The starting design is an antibody Fv directed at a RelE/ParE family toxin from a type II toxin-antitoxin system of Streptomycetaceae. Every structure and binding change we discuss comes from a computer model judging predicted interfaces, with nothing measured.

Here is the starting design: VH: QVQLVQSGAEVKKPGSSVKVSCKASGGTYDDYLDGWVRQAPGQGLEWVGSVFPLRGITNYARKFQGRVTITADKSSNIAYMELTSLRFEDTAVYYCAREPYKKVTLTSFSSASNMDVWGQGTTVTVSS VL: QSALTQPPSASGSPGQSVTISCTGTYNDDEDDGVVSWYQQHAGKVPKLMIFEDSKRPSGVPDRFSGSKSGNTASLTVSGLQAEDEADYYCSSIDFDLDGQVFGGGTKLTVL

And here is the target: MTLTLIWAPRATRQFGTLRQADHPGAKGCAAAVRCLVDEPAPPDAVPIGGSGYYRLHVGEWRAMYRLIEAEGALHVLTVGRVRG

Predicted complex (target, then binder):
């Protein structure tokens, strides 16, 4: 079954703001997030708690998402960049 | 049935470090998340951080960034939490807790946390 | 801010129902983190009572129920018994810290 990728309004706003400062990184992050549909827990993702929350690492970028098996959906919840 | 057994109580001076261990025994666990929670005397629960032992990736509460290191050794089933530059307010009971987590596939990709196992707690007292 | 707010105390008589609230700070979108509830008797380790807002682990009596509406989660204890006297903590994901956060706790007294 193909997962539905849904961007929460918060994540959409955060991505838009961060992209203005780092266009190449934003392209890489968006590509990695799209790949989650085919591989929901890649090596660069770590679970956060036991309820389907994960954080994806893409270079200095981070995206937090939740897998909702019952809905066949993946929700992107926040996007940020790690400094240092 | 899985049990988490923590190392014994510690009395430490300000400025020193403590390393608490948490060993899983009984039953088998594949792919788990090891979390650490503390409770100061008469206070509520406070999350310290966690490690995902399969990949060694950690998350630390911002309050502890730079002072805490959480590690895990899958082969021995032991996790560790080390807290450095101890202060009087670090006096607390430190708990480890584990949640089972199923490996995600296209047919099973979420881990429901309907088993939650806590260690007995390790009292760390910071006094001069 | 990612604090979870609980009343400091709650009380009820045996056989009654008591509801404990947990109010989060994420109300600028619909995607608040799921809530768990923990019970802690004096001197004991915490025990998971509710996860994913309303699910009960095996062995937890069905008189413990959870719900969430908006940014407020609720734990309801029905058919109150003396053994329910304990501290109760809500917990959720803190999206700013990429980890867990606990509410301040509610001391439930059985009268």
């Amino acid at each position: 079954m193909t997962l539905t990728l849904i961007w929460a309004p918060r994540a959409t706003r955060q991505f838009g703001t961060l992209r203005q400062a780092d266009h190449p990184g934003a392209k890489g992050c968006a590509a990695a997030v799209r790949c989650l549909v085919d591989e929901p827990a890649p090596p660069d993702a770590v679970p956060i708690g036991g309820s389907g929350y994960y954080r994806l690492h893409v270079g200095e970028w981070r995206a937090m998402y939740r897998l909702i098996e019952a809905e066949g959906a993946l929700h992107v919840l926040t996007v940020g960049r790690v400094r240092g | 049935q899985v049990q988490l057994v923590q190392s014994g109580a510690e009395v430490k001076k300000p400025g020193s470090s403590v390393k608490v261990s948490c060993k899983a025994s009984g039953g088998t666990y594949d792919d788990y998340l090891d979390g650490w929670v503390r409770q100061a005397p008469g206070q509520g629960l406070e999350w310290v951080g966690s490690v995902f032992p399969l990949r060694g990736i950690t998350n630390y509460a911002r309050k502890f960034q730079g002072r805490v290191t959480i590690t895990a050794d899958k082969s021995s089933n032991i996790a560790y939490m080390e807290l450095t530059s101890l202060r009087f307010e670090d006096t607390a009971v430190y708990y480890c807790a584990r949640e089972p987590y199923k490996k995600v596939t296209l047919t099973s990709f979420s881990s429901a946390s309907n088993m939650d196992v806590w260690g007995q707690g390790t009292t760390v007292t910071v006094s001069s | 801010q990612s604090a979870l707010t609980q009343p400091p105390s709650a009380s009820g008589s045996p056989g009654q129902s008591v509801t404990i609230s947990c109010t989060g700070t994420y109300n600028d979108d619909e995607d608040d983190g799921v809530v768990s509830w923990y019970q802690q008797h004096a001197g004991k380790v915490p025990k998971l009572m509710i996860f994913e807002d309303s699910k009960r682990p095996s062995g937890v009596p069905d008189r413990f129920s959870g719900s969430k509406s908006g940014n407020t989660a609720s734990l309801t204890v029905s058919g109150l018994q003396a053994e329910d006297e304990a501290d109760y903590y809500c917990s959720s994901i803190d999206f700013d810290l990429d980890g867990q956060v606990f509410g301040g706790g509610t001391k439930l007294t059985v009268l």

Numbering runs sequentially along each chain, and binder residues carry the label VH or VL.

Let's look at how it sits. VH Leu33, Phe52, Ile57 and Tyr101 gather around the target stretch from Val46 to Gly49, while the long CDR-H3 loop brings VH Val104 and Phe109 to target Leu67. VL Val34, Ile93 and Phe95 surround target Tyr53, and VL Asp28 and Asp98 form salt bridges with target Arg13 and Arg62, respectively. Each trial modifies the best design so far, which we call the current lead.

## Trial 1

We begin with VH Val104Pro, in CDR-H3, where the valine rests on target Pro40 and Leu67. The replacement comes out ahead in the prediction and gives us a new lead. Proline meets target Ala41, Tyr54 and Leu67, and nearby VH Ser110 gains a backbone hydrogen bond to target Glu69. The rigid ring probably holds the loop in a shape that suits this surface.

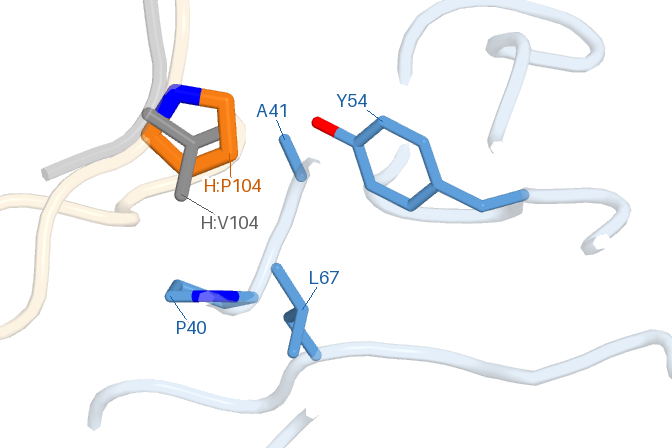
VH Val104Pro, with the old side chain gray, the new one orange, and target Pro40, Ala41, Tyr54 and Leu67 blue. Throughout, dashed lines are the polar contacts of just the one model drawn; the text goes by what most predictions agree on, which may be fewer bonds.

## Trial 2

Next we combine VH Leu33Ile with VL Gly33Ile/Val34Pro. The leucine lies against target Pro47 and Gly49. The glycine grazes target Tyr53, which the valine holds by packing and a backbone hydrogen bond. The set is predicted to be severely damaging, and no reliable pose emerges. Crowding and stiffening CDR-L1 may contribute, but we cannot separate the replacements.

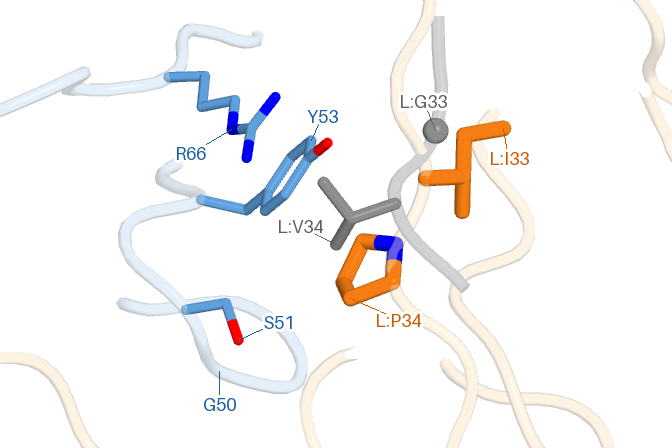
VL Gly33Ile/Val34Pro beside target Gly50, Ser51, Tyr53 and Arg66.

## Trial 3

Now take VH Arg55Phe/Leu106Gly with VL Asp32Thr. The arginine hydrogen-bonds to the backbone of target Pro43, the leucine covers target Leu3, Asp38 and Pro40, and the aspartate's backbone bonds to target Tyr53. This variant falls far behind in the prediction. Its placement is uncertain, so lost hydrogen bonding and a looser CDR-H3 are only possible explanations.

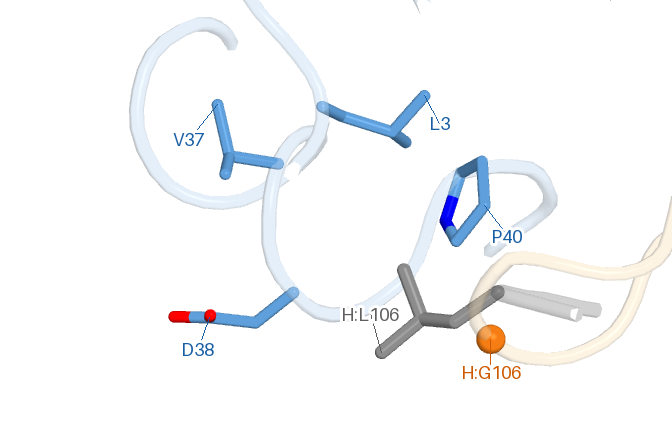
VH Leu106Gly with target Leu3, Val37, Asp38 and Pro40.

## Trial 4

Here VH Ser113Gln accompanies VL Glu52Ser/Ile93Asp. The serine has no lasting target contact, the glutamate touches target Ser51 and pairs with Arg66, and the isoleucine sits against target Tyr53 and Met64. The predicted damage is large, and the complex has no dependable pose. A charge in that hydrophobic patch is a plausible cause, though it is not tested alone.

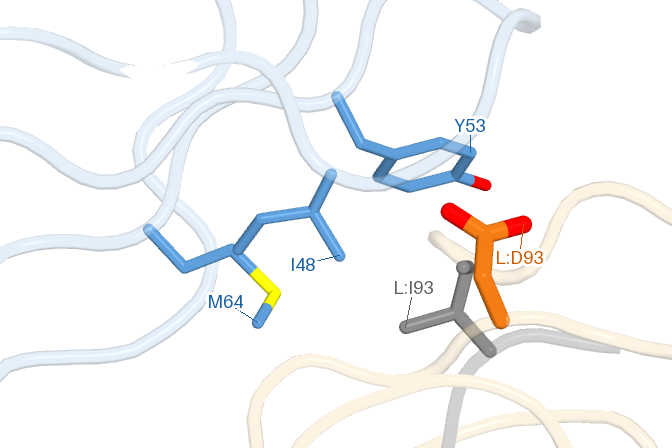
VL Ile93Asp laid onto the earlier design's pose, with target Ile48, Tyr53 and Met64.

## Trial 5

Consider VH Phe52Leu/Pro104Val with VL Val34Pro. The phenylalanine contacts target Pro47, the proline target Ala41, Tyr54 and Leu67, and the valine target Tyr53. In the prediction, the combination comes out behind. The pose shifts, both new VH residues lose steady contact, and VL Pro34 loses the backbone hydrogen bond, as we might expect of a residue with no amide hydrogen. Undoing the first trial probably adds to the cost.

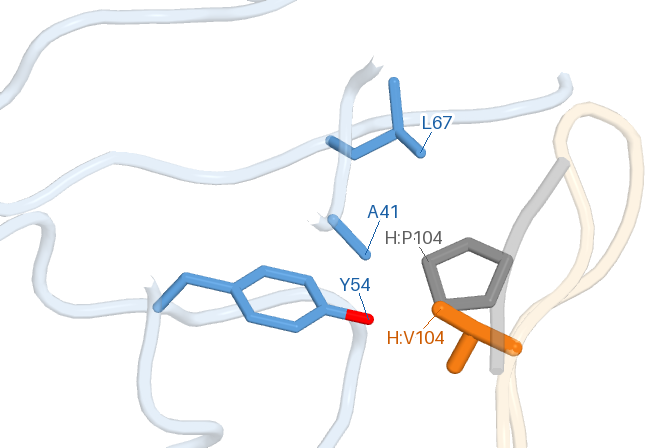
VH Pro104Val near target Ala41, Tyr54 and Leu67.

## Trial 6

VH Leu33Arg/Tyr101Glu and VL Asp98Arg all alter charge. The leucine touches target Pro47 and Gly49, and the tyrosine target Pro47 and Tyr54. The aspartate lies on target Ile48 and Met64 and pairs with target Arg55. Together they are predicted to be damaging. With no trustworthy pose, we can only suspect that charges suit the surface around target Pro47 poorly.

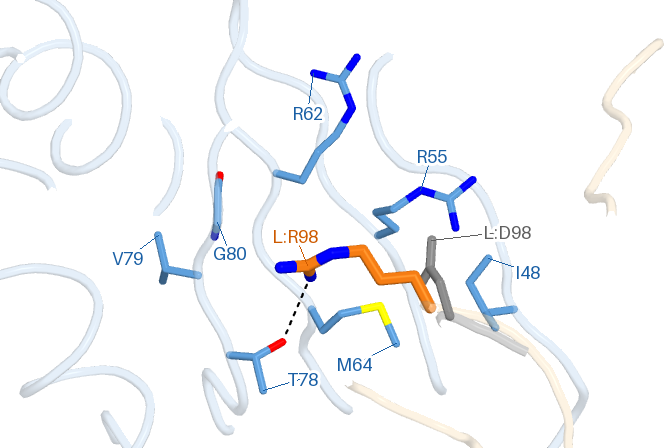
VL Asp98Arg among target Ile48, Arg55, Arg62 and Met64.

## Trial 7

What about VL Gly33Leu alone, where the glycine only brushes target Tyr53? It is predicted to be tolerated, and we keep the current lead. Leucine hardly engages that tyrosine either. VH Asn114 gains a hydrogen bond to target Ser51, while VL Glu52 loses its salt bridge. There seems to be room here, with little reward for filling it.

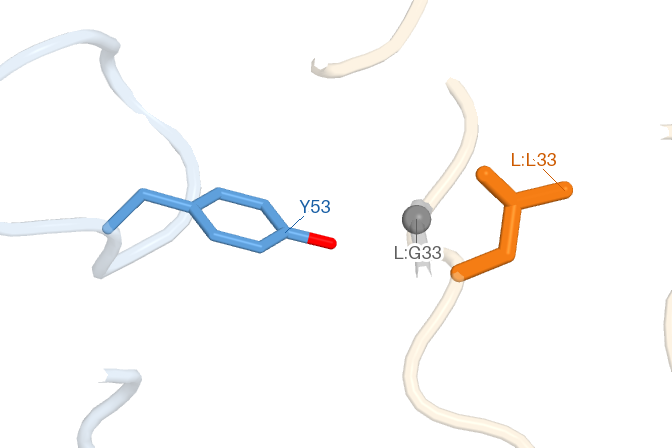
VL Gly33Leu next to target Tyr53.

## Trial 8

VH Ser111Gly removes a CDR-H3 side chain that skims target Gly50, Ser51 and Gly52. The prediction puts it behind the current lead. Glycine makes only glancing contacts, VH Leu106 leaves target Leu3, and VH Ser110 loses its bond to target Glu69. Added flexibility may unsettle the neighbouring stretch of loop.

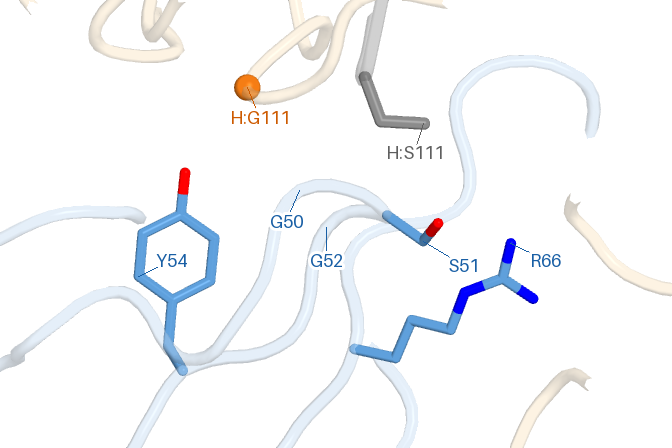
VH Ser111Gly with target Gly50, Ser51, Gly52 and Tyr54.

## Trial 9

We turn to VH Ile57Ala/Thr107Arg with VL Asp98Glu. The isoleucine rests on target Val46, the threonine grazes target Glu69, and the aspartate pairs with target Arg55. This set is predicted to be advantageous, and all three replacements carry forward. The VH positions keep their contacts, while glutamate forms salt bridges with both target Arg55 and Arg62. Its extra reach is an appealing explanation, although the credit belongs to the group.

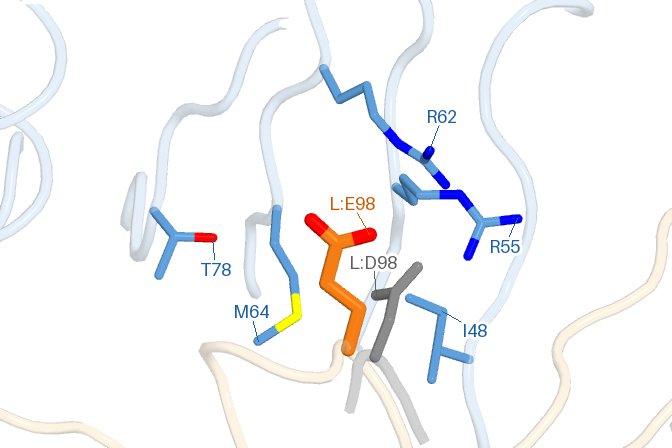
VL Asp98Glu amid target Ile48, Arg55, Arg62 and Met64.

## Trial 10

VH Tyr101Phe takes the hydroxyl off a ring lying against target Pro47 and Tyr54. The variant comes out behind in the prediction. Phenylalanine keeps target Pro47 but loses Tyr54, which suggests that the hydroxyl helps the side chain span both.

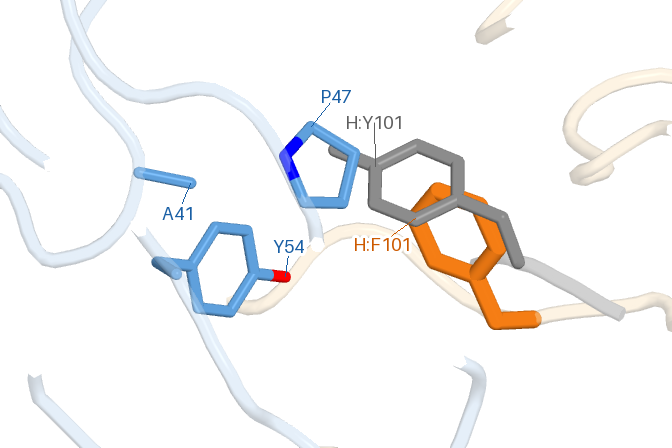
VH Tyr101Phe beside target Ala41, Pro47 and Tyr54.

## Trial 11

In CDR-L3, VL Ile93Val trims a side chain that touches target Tyr53 and Met64. The replacement is predicted to be damaging. Valine retains target Tyr53 and exchanges Met64 for Ile48. That swap alone explains little, but the smaller side chain may fill the hydrophobic space less well.

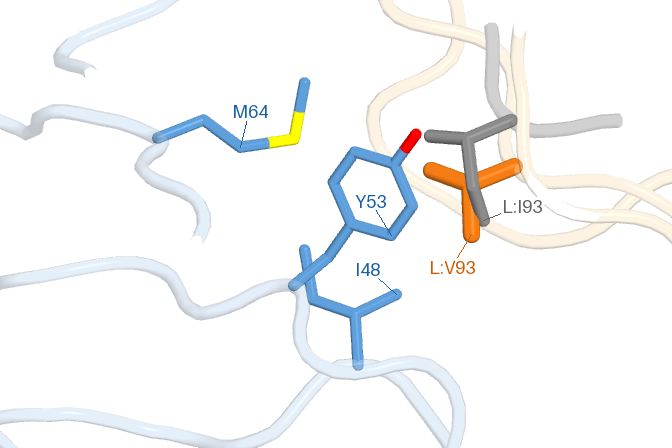
VL Ile93Val with target Ile48, Tyr53 and Met64.

## Trial 12

Now VH Leu33Met/Ser111Ala joins VL Ile93Asn. In the current lead, the leucine contacts target Pro47, the serine target Ser51, and the isoleucine target Tyr53 and Met64. The prediction leaves this variant far behind. Methionine reaches target Pro47 and Gly49, alanine merely brushes target Gly50, and asparagine keeps only target Tyr53. Polarity at VL 93 is again a suspect, though either VH replacement could contribute.

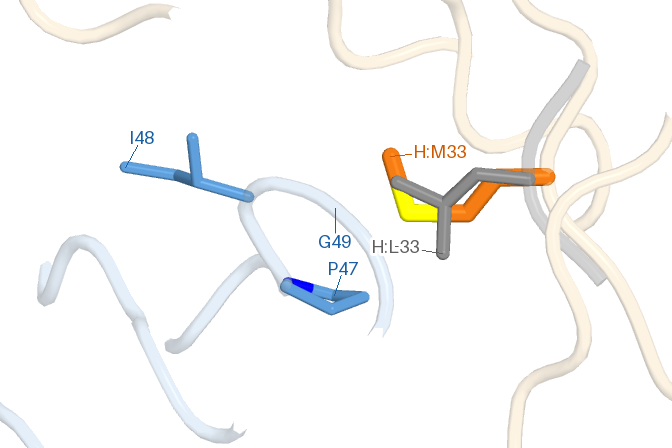
VH Leu33Met against target Pro47, Ile48 and Gly49.

## Trial 13

VL Val34Leu lengthens a residue that meets target Tyr53 with both side chain and backbone. It comes out level in the prediction, so the current lead stands. Leucine moves its packing to target Arg66 but preserves the backbone hydrogen bond, which may matter more than where the side chain lands.

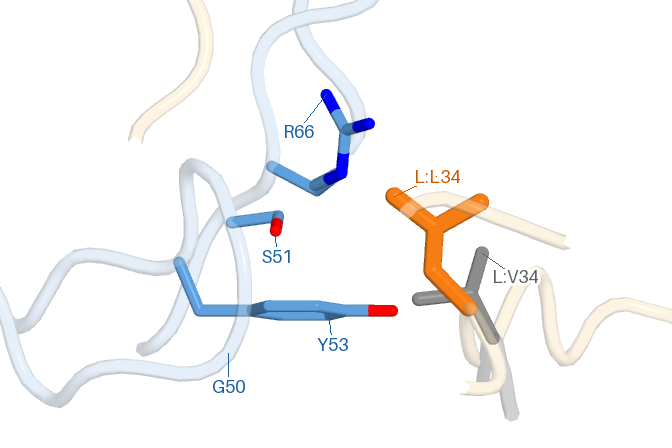
VL Val34Leu near target Gly50, Ser51, Tyr53 and Arg66.

## Trial 14

Take VH Phe109Asn with VL Ile93Leu/Glu98Arg. The phenylalanine spreads over target Leu3, Leu67, Ile68 and Glu69, the isoleucine touches target Tyr53 and Met64, and the glutamate pairs with target Arg55 and Arg62. The combination is predicted to be tolerated, without displacing the current lead. Asparagine has no steady contact, leucine keeps target Tyr53, and arginine lies against target Arg62 with the salt bridges gone. VH Tyr101 gains a hydrogen bond to target Tyr54, but the contacts do not really explain why so much loss costs so little.

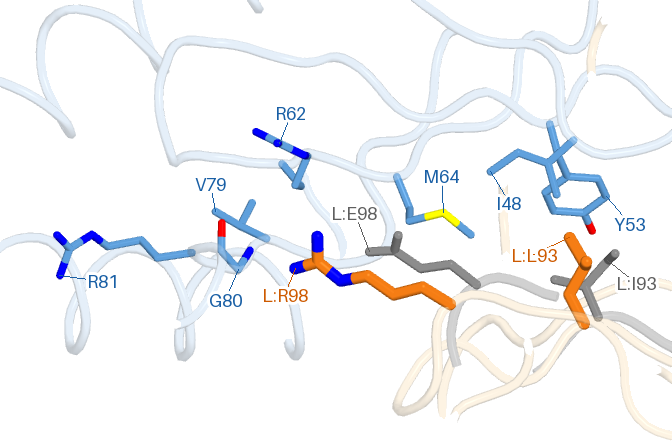
VL Ile93Leu/Glu98Arg with target Ile48, Tyr53, Arg62 and Met64.

## Trial 15

With VH Tyr101Arg, we return to the ring on target Pro47 and Tyr54. The predicted effect is damaging. Arginine hydrogen-bonds to target Tyr54 but gives up the packing, so a polar tip apparently cannot stand in for the whole tyrosine.

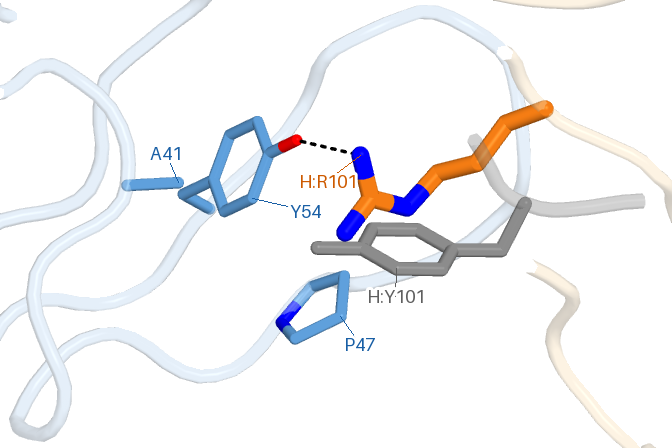
VH Tyr101Arg alongside target Ala41, Pro47 and Tyr54.

## Trial 16

Next comes VH Phe52Asn with VL Asp28Gly/Glu98Tyr. The phenylalanine sits on target Pro47, the aspartate pairs with target Arg13, and the glutamate with target Arg55 and Arg62. This design comes out behind in the prediction. Asparagine scarcely reaches target Pro47, and tyrosine lies across target Arg55, Arg62, Ala63 and Met64 without salt bridges. Glycine lets go of target Arg13, though VL Asp29 takes over. Weaker packing and lost charge pairing may share the blame.

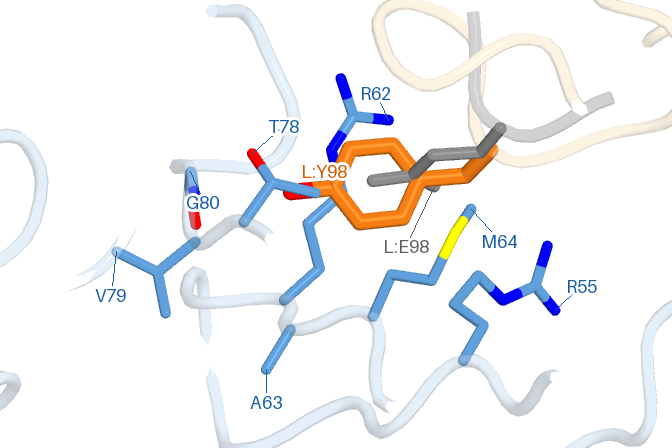
VL Glu98Tyr among target Arg55, Arg62, Ala63 and Met64.

## Trial 17

VH Arg55Leu/Thr58Asp/Phe109Val spans CDR-H2 and CDR-H3. The arginine touches target Pro43 and bonds to the backbone of Ala45, the threonine's backbone bonds to target Arg55, and the phenylalanine covers target Leu3 and Leu67 through Glu69. The set is predicted to be strongly damaging. Both hydrogen bonds disappear, and valine reaches only target Leu67 and Glu69. Since losing that phenylalanine is tolerated in trial 14, the CDR-H2 replacements are reasonable, if unproven, suspects.

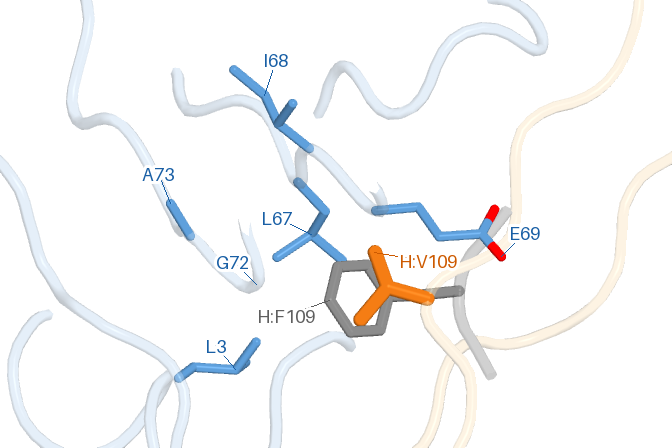
VH Phe109Val with target Leu3, Leu67, Ile68 and Glu69.

## Trial 18

Now consider VH Phe52Leu/Leu106Pro with VL Asp32Trp. The phenylalanine contacts target Pro47, the leucine target Leu3, Asp38 and Pro40, and the aspartate's backbone target Tyr53. The variant comes out ahead in the prediction and becomes the current lead. VH Leu52 keeps target Pro47, VH Pro106 keeps target Asp38 and Pro40, and the tryptophan finds no steady partner. Elsewhere, VH Arg55 regains its bond to target Pro43, while VH Thr58 and Ser110 lose their hydrogen bonds. Another proline may steady CDR-H3, but these mixed contacts do not settle the cause.

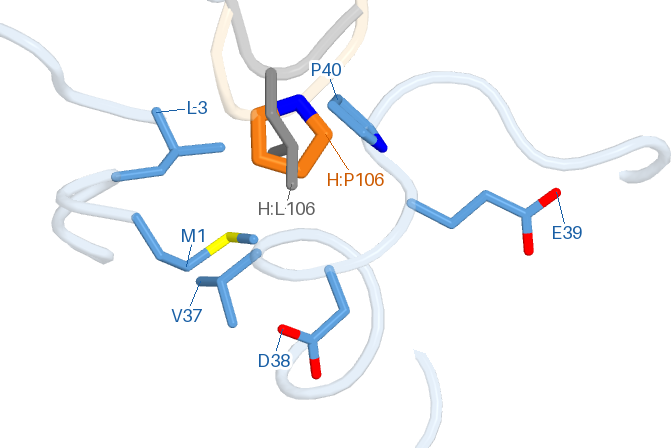
VH Leu106Pro beside target Leu3, Asp38 and Pro40.

## What this target wants

That lead is our best design, far ahead of the start in the prediction and with a confidently modelled interface. It carries VH Phe52Leu/Ile57Ala/Val104Pro/Leu106Pro/Thr107Arg and VL Asp32Trp/Asp98Glu.

Here is its sequence: VH: QVQLVQSGAEVKKPGSSVKVSCKASGGTYDDYLDGWVRQAPGQGLEWVGSVLPLRGATNYARKFQGRVTITADKSSNIAYMELTSLRFEDTAVYYCAREPYKKPTPRSFSSASNMDVWGQGTTVTVSS VL: QSALTQPPSASGSPGQSVTISCTGTYNDDEDWGVVSWYQQHAGKVPKLMIFEDSKRPSGVPDRFSGSKSGNTASLTVSGLQAEDEADYYCSSIDFDLEGQVFGGGTKLTVL

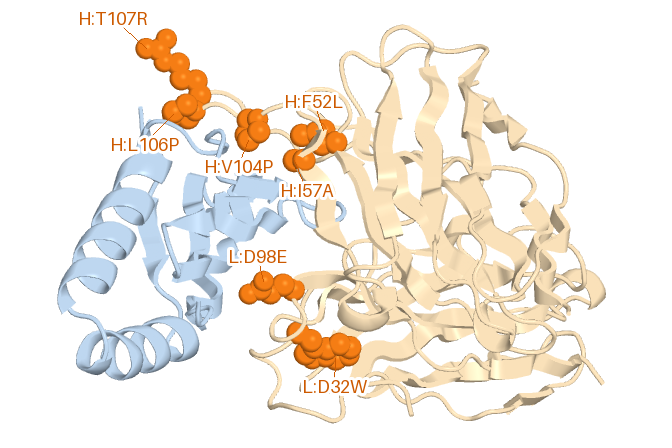
The whole final complex, with the target pale blue, the binder pale orange, and side chains that differ from the start as orange spheres.

So what do the predictions favor? Around target Pro47 and Tyr54, they favor tyrosine at VH 101, apparently for both ring and hydroxyl, supported by nonpolar side chains at VH 33 and 52. In CDR-H3 they favor proline at VH 104, the only gain isolated by a single replacement, and possibly at VH 106. VH Phe109 covers the patch around target Leu67, though one combination does without it.

Around target Tyr53, the favored designs have a hydrophobic residue of isoleucine's size at VL 93, a backbone free to hydrogen-bond at VL 34, and VL Phe95, which we never vary. Among the polar contacts, VH Arg55 bonds to the target backbone, VL Asp31 and Asp96 pair with target Arg10, and VL Glu98 suits target Arg55 and Arg62 without being indispensable.

The predictions discourage phenylalanine or arginine at VH 101, valine at VL 93 and glycine at VH 111. With less certainty, because the evidence comes from combinations, they also discourage polar residues at VL 93, proline at VL 34, and giving up the arginine at VH 55.